Mutations in a nanobody designed against a CBM1 domain-containing protein

The target was a CBM1 domain-containing protein from Laetiporus sulphureus 93-53.

Target sequence: MTTFSTFVRTALVLVFVAQKAVAYRCYCVYPDGGSANTVSEICCVQTGGEWEGPTYCNVGADFGSFSRCCTDPSEGRENYHDSCYA

Starting nanobody, numbered sequentially along the chain: QVQLVESGGGSVQAGGSLRLSCAASGSTSNVRTYGWFRQAPGKEREGVAALKRSDGSAYYANSVKGRFTVSLDNAKNTVYLQMNSLKPEDTALYYCAALEASERRTSGGRPTLYWGQGTQVTVSA

Folding the sequences together gives this model.
Amino acid sequence: MTTFSTFVRTALVLVFVAQKAVAYRCYCVYPDGGSANTVSEICCVQTGGEWEGPTYCNVGADFGSFSRCCTDPSEGRENYHDSCYA
Amino acid sequence: QVQLVESGGGSVQAGGSLRLSCAASGSTSNVRTYGWFRQAPGKEREGVAALKRSDGSAYYANSVKGRFTVSLDNAKNTVYLQMNSLKPEDTALYYCAALEASERRTSGGRPTLYWGQGTQVTVSA
């Protein structure tokens, strides 16, 4: 009687699936719905994103900081919003 | 109305330093953010640095972080860009920009954006 003890370690590939993570492209939007391109560029600088002019900031997977910049009340932008897409 | 005048550009060898100035005049009390932008020949304009007036926070593009410093002298209404460890890739026309507070009842919440005419920086190898 022969016993094989096989430890199947699922190498859960904790591939930090960053290589397949959604990268968001974002921009700031005026209250009237128009694209606020220069605000978007400033917010891209503020958040360390990669500018993909003339409209979009590539913010990677986390757009929270960009959204907060677009809507920053200290800048008078509380009625703005951001638009992000993959 | 805000007028912006940049100065301090020039030619310098790689590794050198320059300090740009942006004198702001006119009705500047509504300016919330000052920014520096640059445009090299044949390239699109890019943001370099931003300074929030509300708390003095400064932000930088990845390509200049650790080498450039933006600051504001409120008494002189002048924004500075200290540029150290300059590289030939920093060669560009540098613009100062001022962004006013966005107000819902003016321009549909669209702030007025003011630009200077720019100052040339040339970095030779």
């Amino acid at each position: 009687m022969t016993t094989f003890s096989t430890f199947v370690r699922t190498a859960l590939v904790l591939v930090f699936v960053a290589q397949k993570a959604v990268a968001y492209r974002c921009y700031c939007v005026y209250p009237d719905g128009g694209s606020a391109n220069t605000v978007s560029e400033i917010c891209c600088v503020q958040t360390g994103g990669e500018w993909e002019g003339p409209t979009y900031c590539n913010v990677g997977a986390d757009f929270g900081s960009f959204s907060r910049c677009c809507t920053d009340p200290s800048e008078g932008r509380e009625n703005y919003h951001d638009s992000c897409y993959a | 109305q805000v007028q912006l005048v940049e100065s301090g550009g020039g030619s310098v060898q790689a590794g050198g330093s320059l300090r740009l100035s942006c004198a702001a005049s006119g009705s500047t009390s509504n300016v919330r953010t000052y920014g520096w932008f640059r445009q090299a020949p044949g390239k699109e304009r890019e943001g370099v640095a931003a300074l929030k007036r509300s708390d003095g926070s400064a932000y930088y593009a990845n390509s200049v972080k650790g080498r450039f410093t933006v600051s504001l002298d409120n008494a002189k209404n002048t924004v500075y860009l200290q540029m150290n460890s300059l590289k030939p890739e920093d060669t560009a026309l540098y613009y100062c920009a001022a962004l006013e507070a966005s107000e819902r009842r003016t321009s549909g919440g669209r702030p007025t954006l003011y630009w200077g005419q720019g100052t040339q920086v040339t970095v030779s190898a």

All structures and binding effects here were computed rather than measured, so experiments might disagree with them.

The first mutant carried T33V in the binder's CDR1, where threonine hydrogen-bonded to target E75. It was predicted to engage the target less tightly than the starting design, which remained the template. No reliable pose emerged. Valine resembles threonine in size but has no hydroxyl, so the lost hydrogen bond was the likely cause.

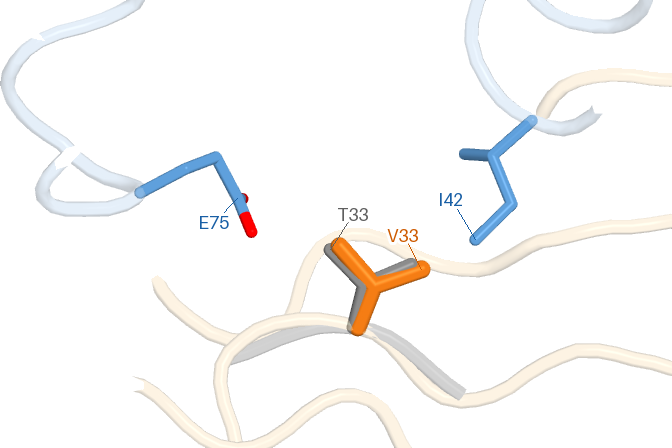
T33V overlaid on the template's pose near target I42 and E75, with the old side chain gray, the new one orange and target residues blue. These views use one predicted model apiece and draw its polar contacts as dashes; some don't hold up in repeat predictions, and the text doesn't count them.

L99G removed a CDR3 side chain that only grazed target V39, I42 and R77. In silico it looked like a downgrade, and the complex could not be modelled with confidence. Such light contacts explained little, though glycine may have left a cavity or loosened the base of the loop.

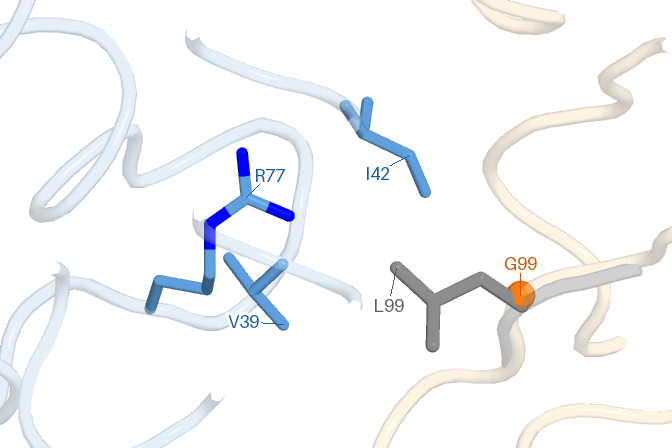
L99G overlaid on the template's pose near target V39, I42 and R77.

S102A/R110L changed two CDR3 residues. S102 hydrogen-bonded to target Y80, while R110 lay against target Y30 and formed a salt bridge with D32. The pair lowered predicted binding and left the pose uncertain. Both mutations removed polar groups, and either could have been responsible.

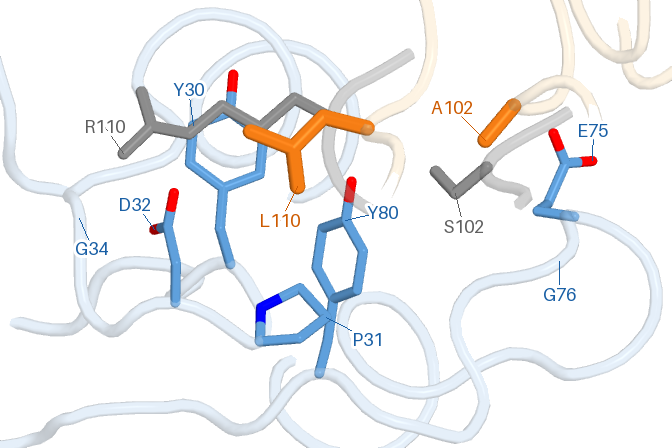
S102A/R110L overlaid on the template's pose near target Y30, D32 and Y80.

R110Y replaced the same arginine, the partner of target Y30 and D32, on its own. It was a setback for modelled binding, with no dependable pose. Tyrosine can pack against another ring but cannot supply a positive charge, suggesting that the salt bridge mattered.

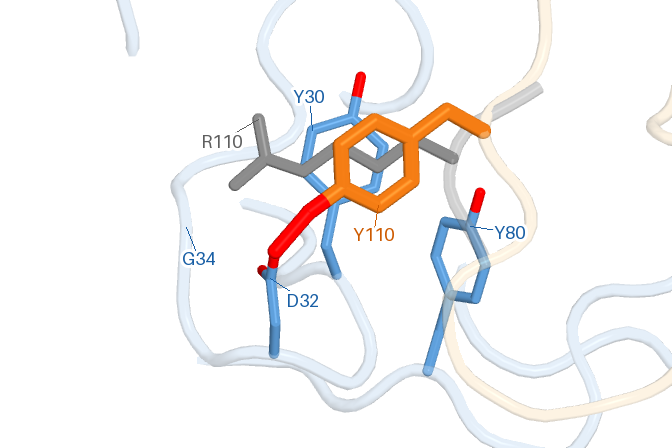
R110Y near target Y30 and D32.

A101R lengthened a CDR3 residue that just brushed target E75. For predicted binding it was beneficial, and this mutant became the template. The arginine packed against target E75 and G76, probably helped by its reach and by the acidic surroundings, although no salt bridge appeared. Elsewhere, binder F37, E44 and L113 gained contacts, while G47 and Y59 lost their holds on target E41 and V45, respectively.

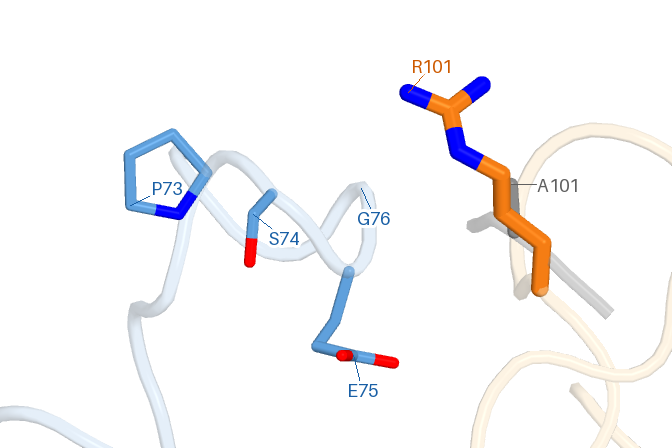
A101R near target E75 and G76.

R101A/P111E took that arginine away from target E75 and G76 and replaced a CDR3 proline that sat loosely among target Y30, T38, V39 and Y80. The computed verdict was far better, and the mutant became the template. The pose shifted, with E111 packing against target V39 and making a backbone hydrogen bond to Y80, and binder G47 and Y59 recovered their lost contacts. Since position 101 had simply reverted, this was the starting design plus P111E, which earned the credit. Replacing proline frees a backbone NH and relaxes the loop, which may have let it settle against the target.

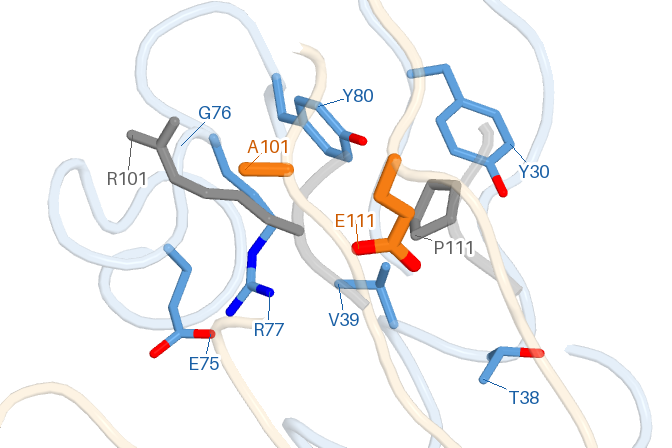
R101A/P111E near target V39, E75, G76 and Y80.

E103S altered a CDR3 residue with no lasting target contact. The mutant was predicted to bind about as tightly as the template and was not kept. Serine found no partner either, so the position seemed to contribute little.

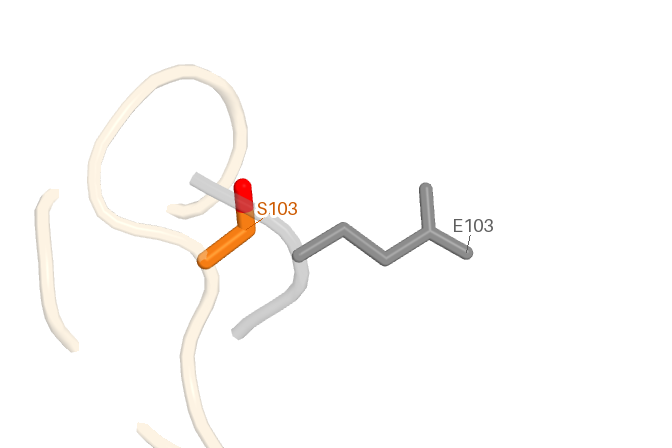
E103S, with no target residue close enough to be drawn.

K52Y replaced the CDR2 lysine that formed a salt bridge with target D72 and rested against E75. In silico it looked like a severe downgrade, and no credible pose was found. Losing a positive charge beside these acidic residues plausibly cost more than the ring could repay in this template.

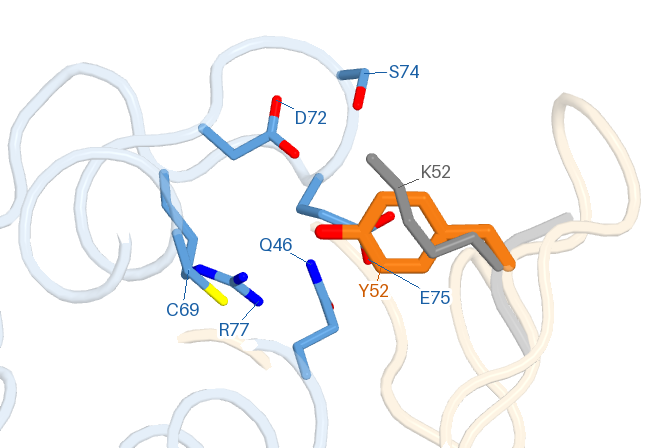
K52Y overlaid on the template's pose near target Q46, D72 and E75.

R53S/E111D changed a CDR2 arginine with no steady contact and shortened the glutamate that touched target V39 and Y80. Together they lowered predicted binding. S53 stayed out of contact, while D111 kept the backbone bond to Y80 and traded the V39 packing for a salt bridge with target R77. The shorter side chain may have fitted less well, or losing arginine may have weakened attraction to the acidic target. The two effects could not be separated.

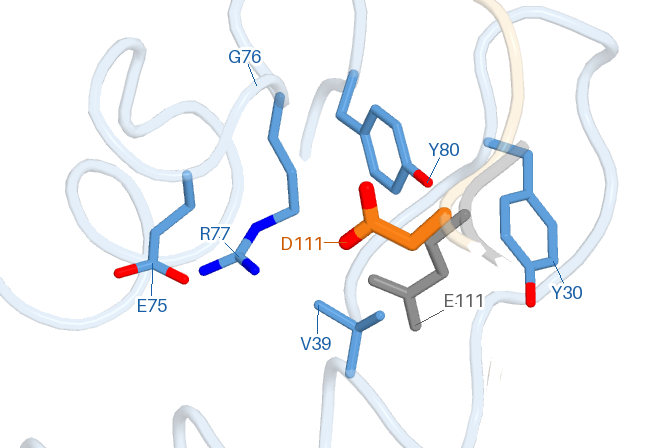
E111D near target V39, R77 and Y80.

K52H/S107I replaced the lysine paired with target D72 and a CDR3 serine that skimmed target P31. This was a major setback for modelled binding, and the pose became unreliable. Histidine is shorter than lysine and mostly uncharged, making the lost salt bridge a reasonable suspect, but S107I was never tested alone.

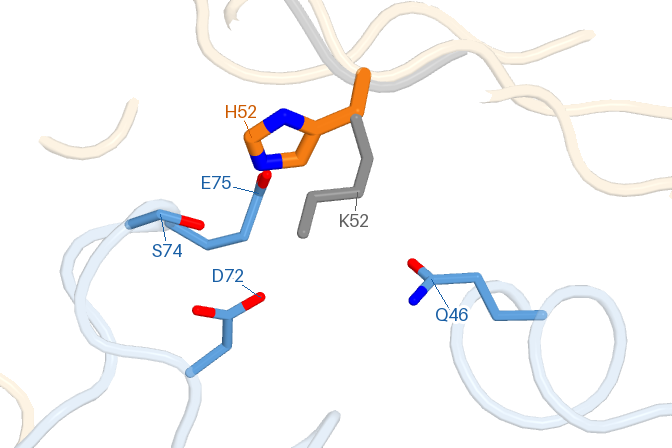
K52H overlaid on the template's pose near target D72 and E75.

G35M added a long side chain in CDR1, where glycine made only slight contact with target I42. For predicted binding it was highly detrimental, leaving no trustworthy pose. There was probably too little room for methionine between the nanobody and the target helix.

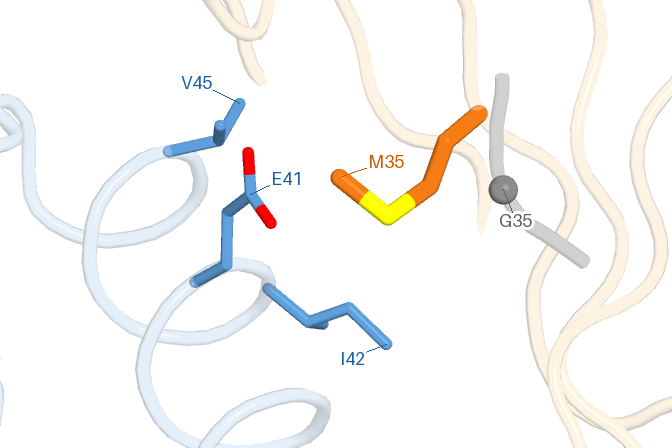
G35M near target E41, I42 and V45.

T106Y enlarged a CDR3 residue at the fringe of target N79. The computed verdict was neutral, and the template stood. Tyrosine made no persistent contact, so its bulk presumably went into solvent.

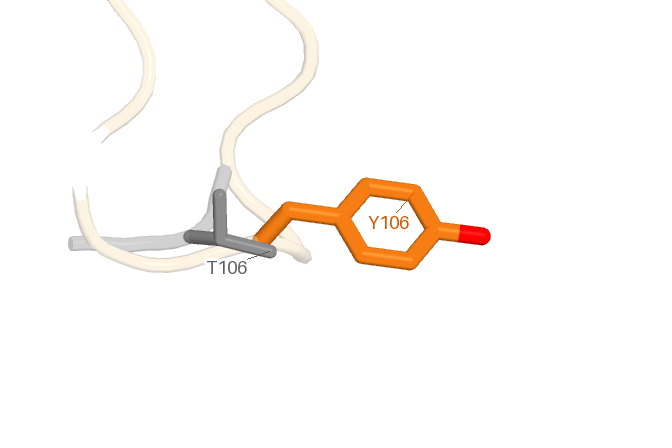
T106Y, with no target residue close enough to be drawn.

L113Q replaced a CDR3 leucine that packed against target T38. The mutant was predicted to engage the target more tightly and became the template. Glutamine kept the packing and added a hydrogen bond to T38, its amide probably suiting threonine's hydroxyl better than a hydrocarbon did. Binder T33 and L99 also came to rest on target I42, and binder E46 gained a backbone hydrogen bond to E41. Binder A50 lost its packing on I42, as did K52 on E75.

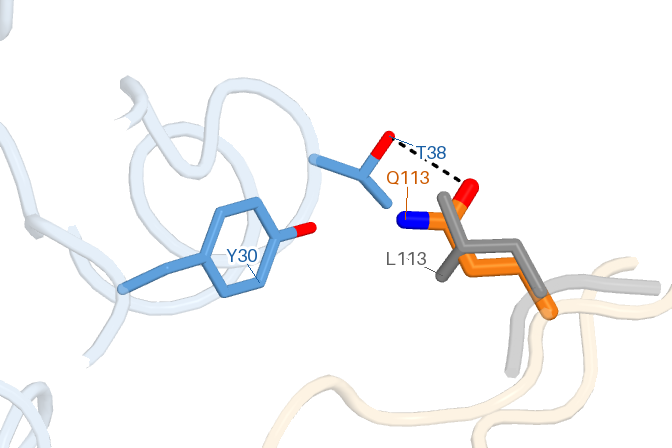
L113Q near target Y30 and T38.

Y59F removed the hydroxyl from a CDR2 tyrosine lying against target V45 and Q46. In silico it looked like a wash and was not adopted. Phenylalanine kept the same contacts, implying that the hydroxyl was dispensable.

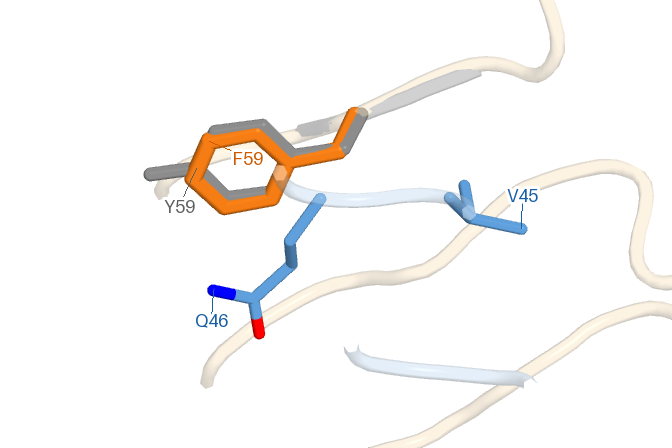
Y59F near target V45 and Q46.

Y59L put a branched side chain in place of that same ring on target V45 and Q46. It sharply lowered predicted binding. Leucine reached Q46 but not V45, and binder N62 lost its hydrogen bonds to target E50 and the G48 backbone. Taken with Y59F, this suggested that a broad aromatic face was needed to seat this edge of the interface.

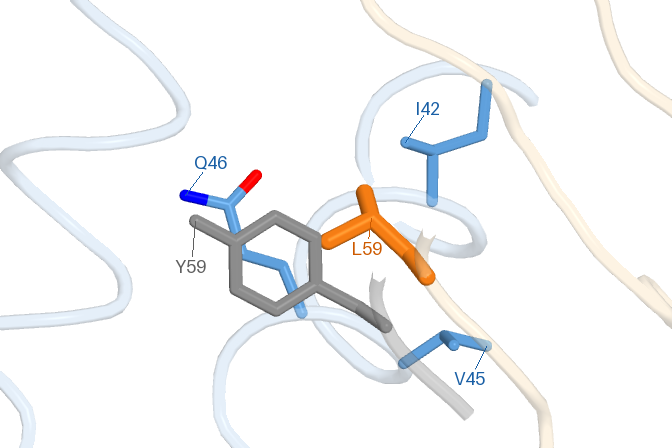
Y59L near target V45 and Q46.

T33V/Y59L combined mutations at the threonine, which now touched target I42 as well as E75, and the tyrosine on V45 and Q46. The pair was a large setback for modelled binding and gave no convincing pose. Each had been unfavorable alone, so both the missing hydroxyl and the missing ring may have contributed.

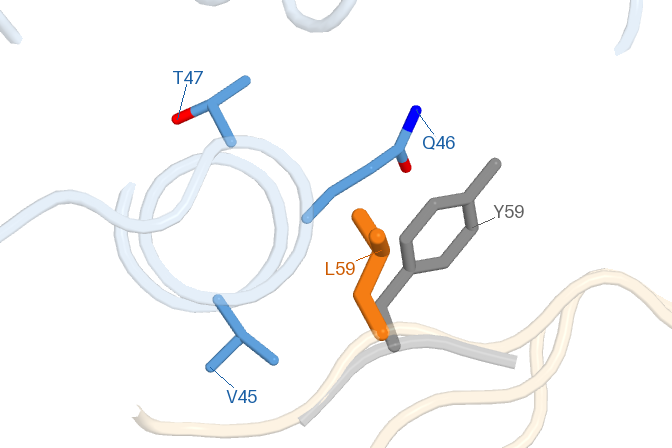
Y59L overlaid on the template's pose near target V45 and Q46.

K52Y was tried again in the template carrying Q113, where the lysine still paired with target D72 but no longer packed on E75. For predicted binding it was neutral, and it was not retained. Tyrosine hydrogen-bonded to target Q46 and packed against Q46 and E75, while binder R32 gained a hydrogen bond to the target S74 backbone. These contacts apparently offset the lost salt bridge. Perhaps Q113 steadied the complex enough for them to form, since the same mutation had fared much worse without it.

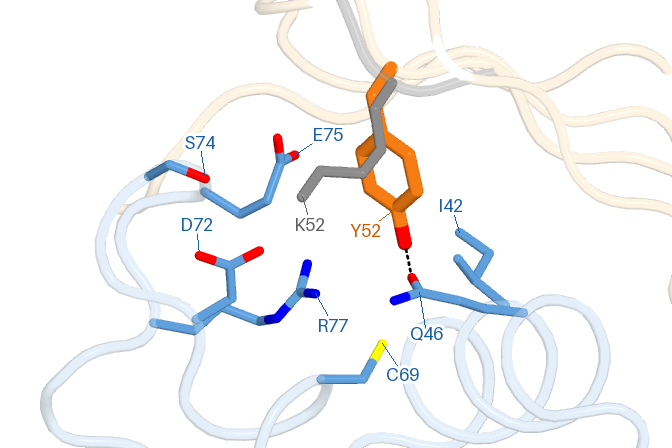
K52Y near target Q46, D72 and E75.

G109D added an acidic side chain to a CDR3 glycine whose backbone hydrogen-bonded to target Y80. The computed verdict was neutral, leaving the template unchanged. Aspartate lost that bond and only brushed target Y30, P31, N79 and Y80. The bond thus seemed expendable, possibly because binder E111 also held Y80.

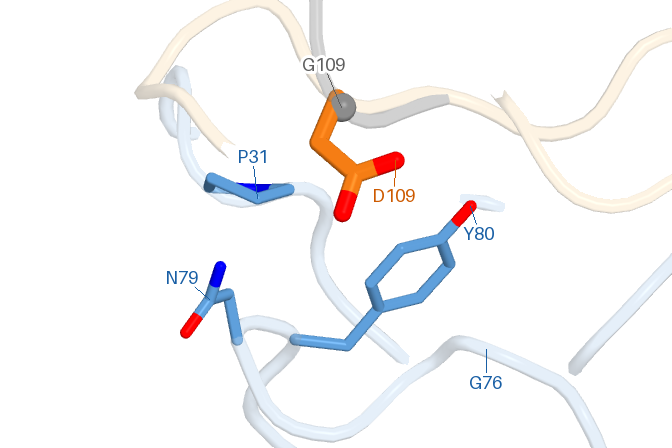
G109D near target P31, N79 and Y80.

T33V/R110N changed the threonine on target I42 and E75 and the arginine on Y30 and D32. The mutant was predicted to bind far less tightly than the template, and its pose could not be established. Valine could not hydrogen-bond to E75, nor asparagine form a salt bridge with D32. Both losses fitted earlier results, but their shares were unknown.

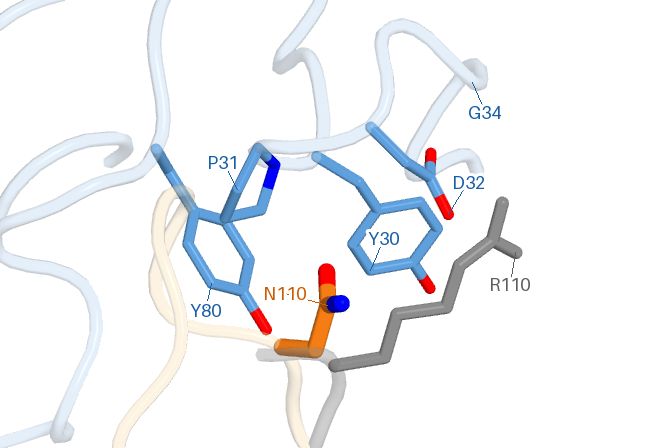
R110N overlaid on the template's pose near target Y30 and D32.

The best design overall carried P111E/L113Q. It was predicted to bind far better than the starting nanobody, with a confidently modelled interface.

Final sequence: QVQLVESGGGSVQAGGSLRLSCAASGSTSNVRTYGWFRQAPGKEREGVAALKRSDGSAYYANSVKGRFTVSLDNAKNTVYLQMNSLKPEDTALYYCAALEASERRTSGGRETQYWGQGTQVTVSA

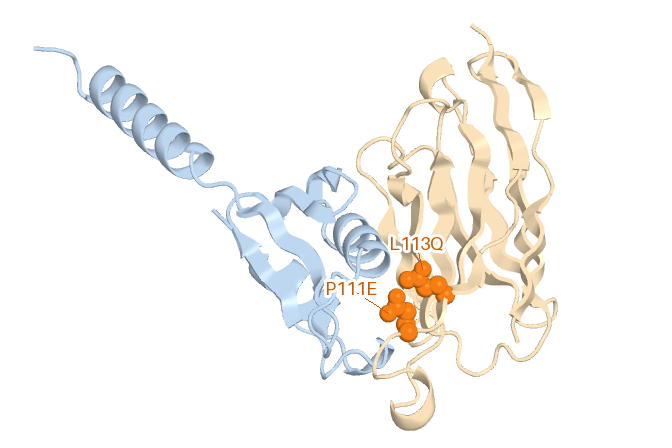
The final complex, with the target pale blue, the binder pale orange and the side chains that differ from the start shown as orange spheres.

The predictions favored a binder that covered the target helix from T38 to Q46 and met the surrounding loops with polar partners. Along the helix, that meant glutamine at binder position 113 for target T38, leucine at 99 near I42, and an aromatic ring at 59 for V45 and Q46. Framework F37 and W115 added packing and R45 paired with target E41, though none of these was varied. For the target's acidic residues, the predictions favored threonine at 33 for E75, arginine at 110 for D32 and lysine at 52 for D72, with tyrosine an equal alternative at 52 only alongside Q113. Glutamate was preferred at 111, where it hydrogen-bonded to target Y30 and Y80 in the final model.

The predictions argued against bulk at binder position 35, glycine at 99, proline at 111, leucine at 59, and loss of the hydroxyl at 33 or the charge at 110. The mutations tried at 103, 106 and 109 made little computed difference.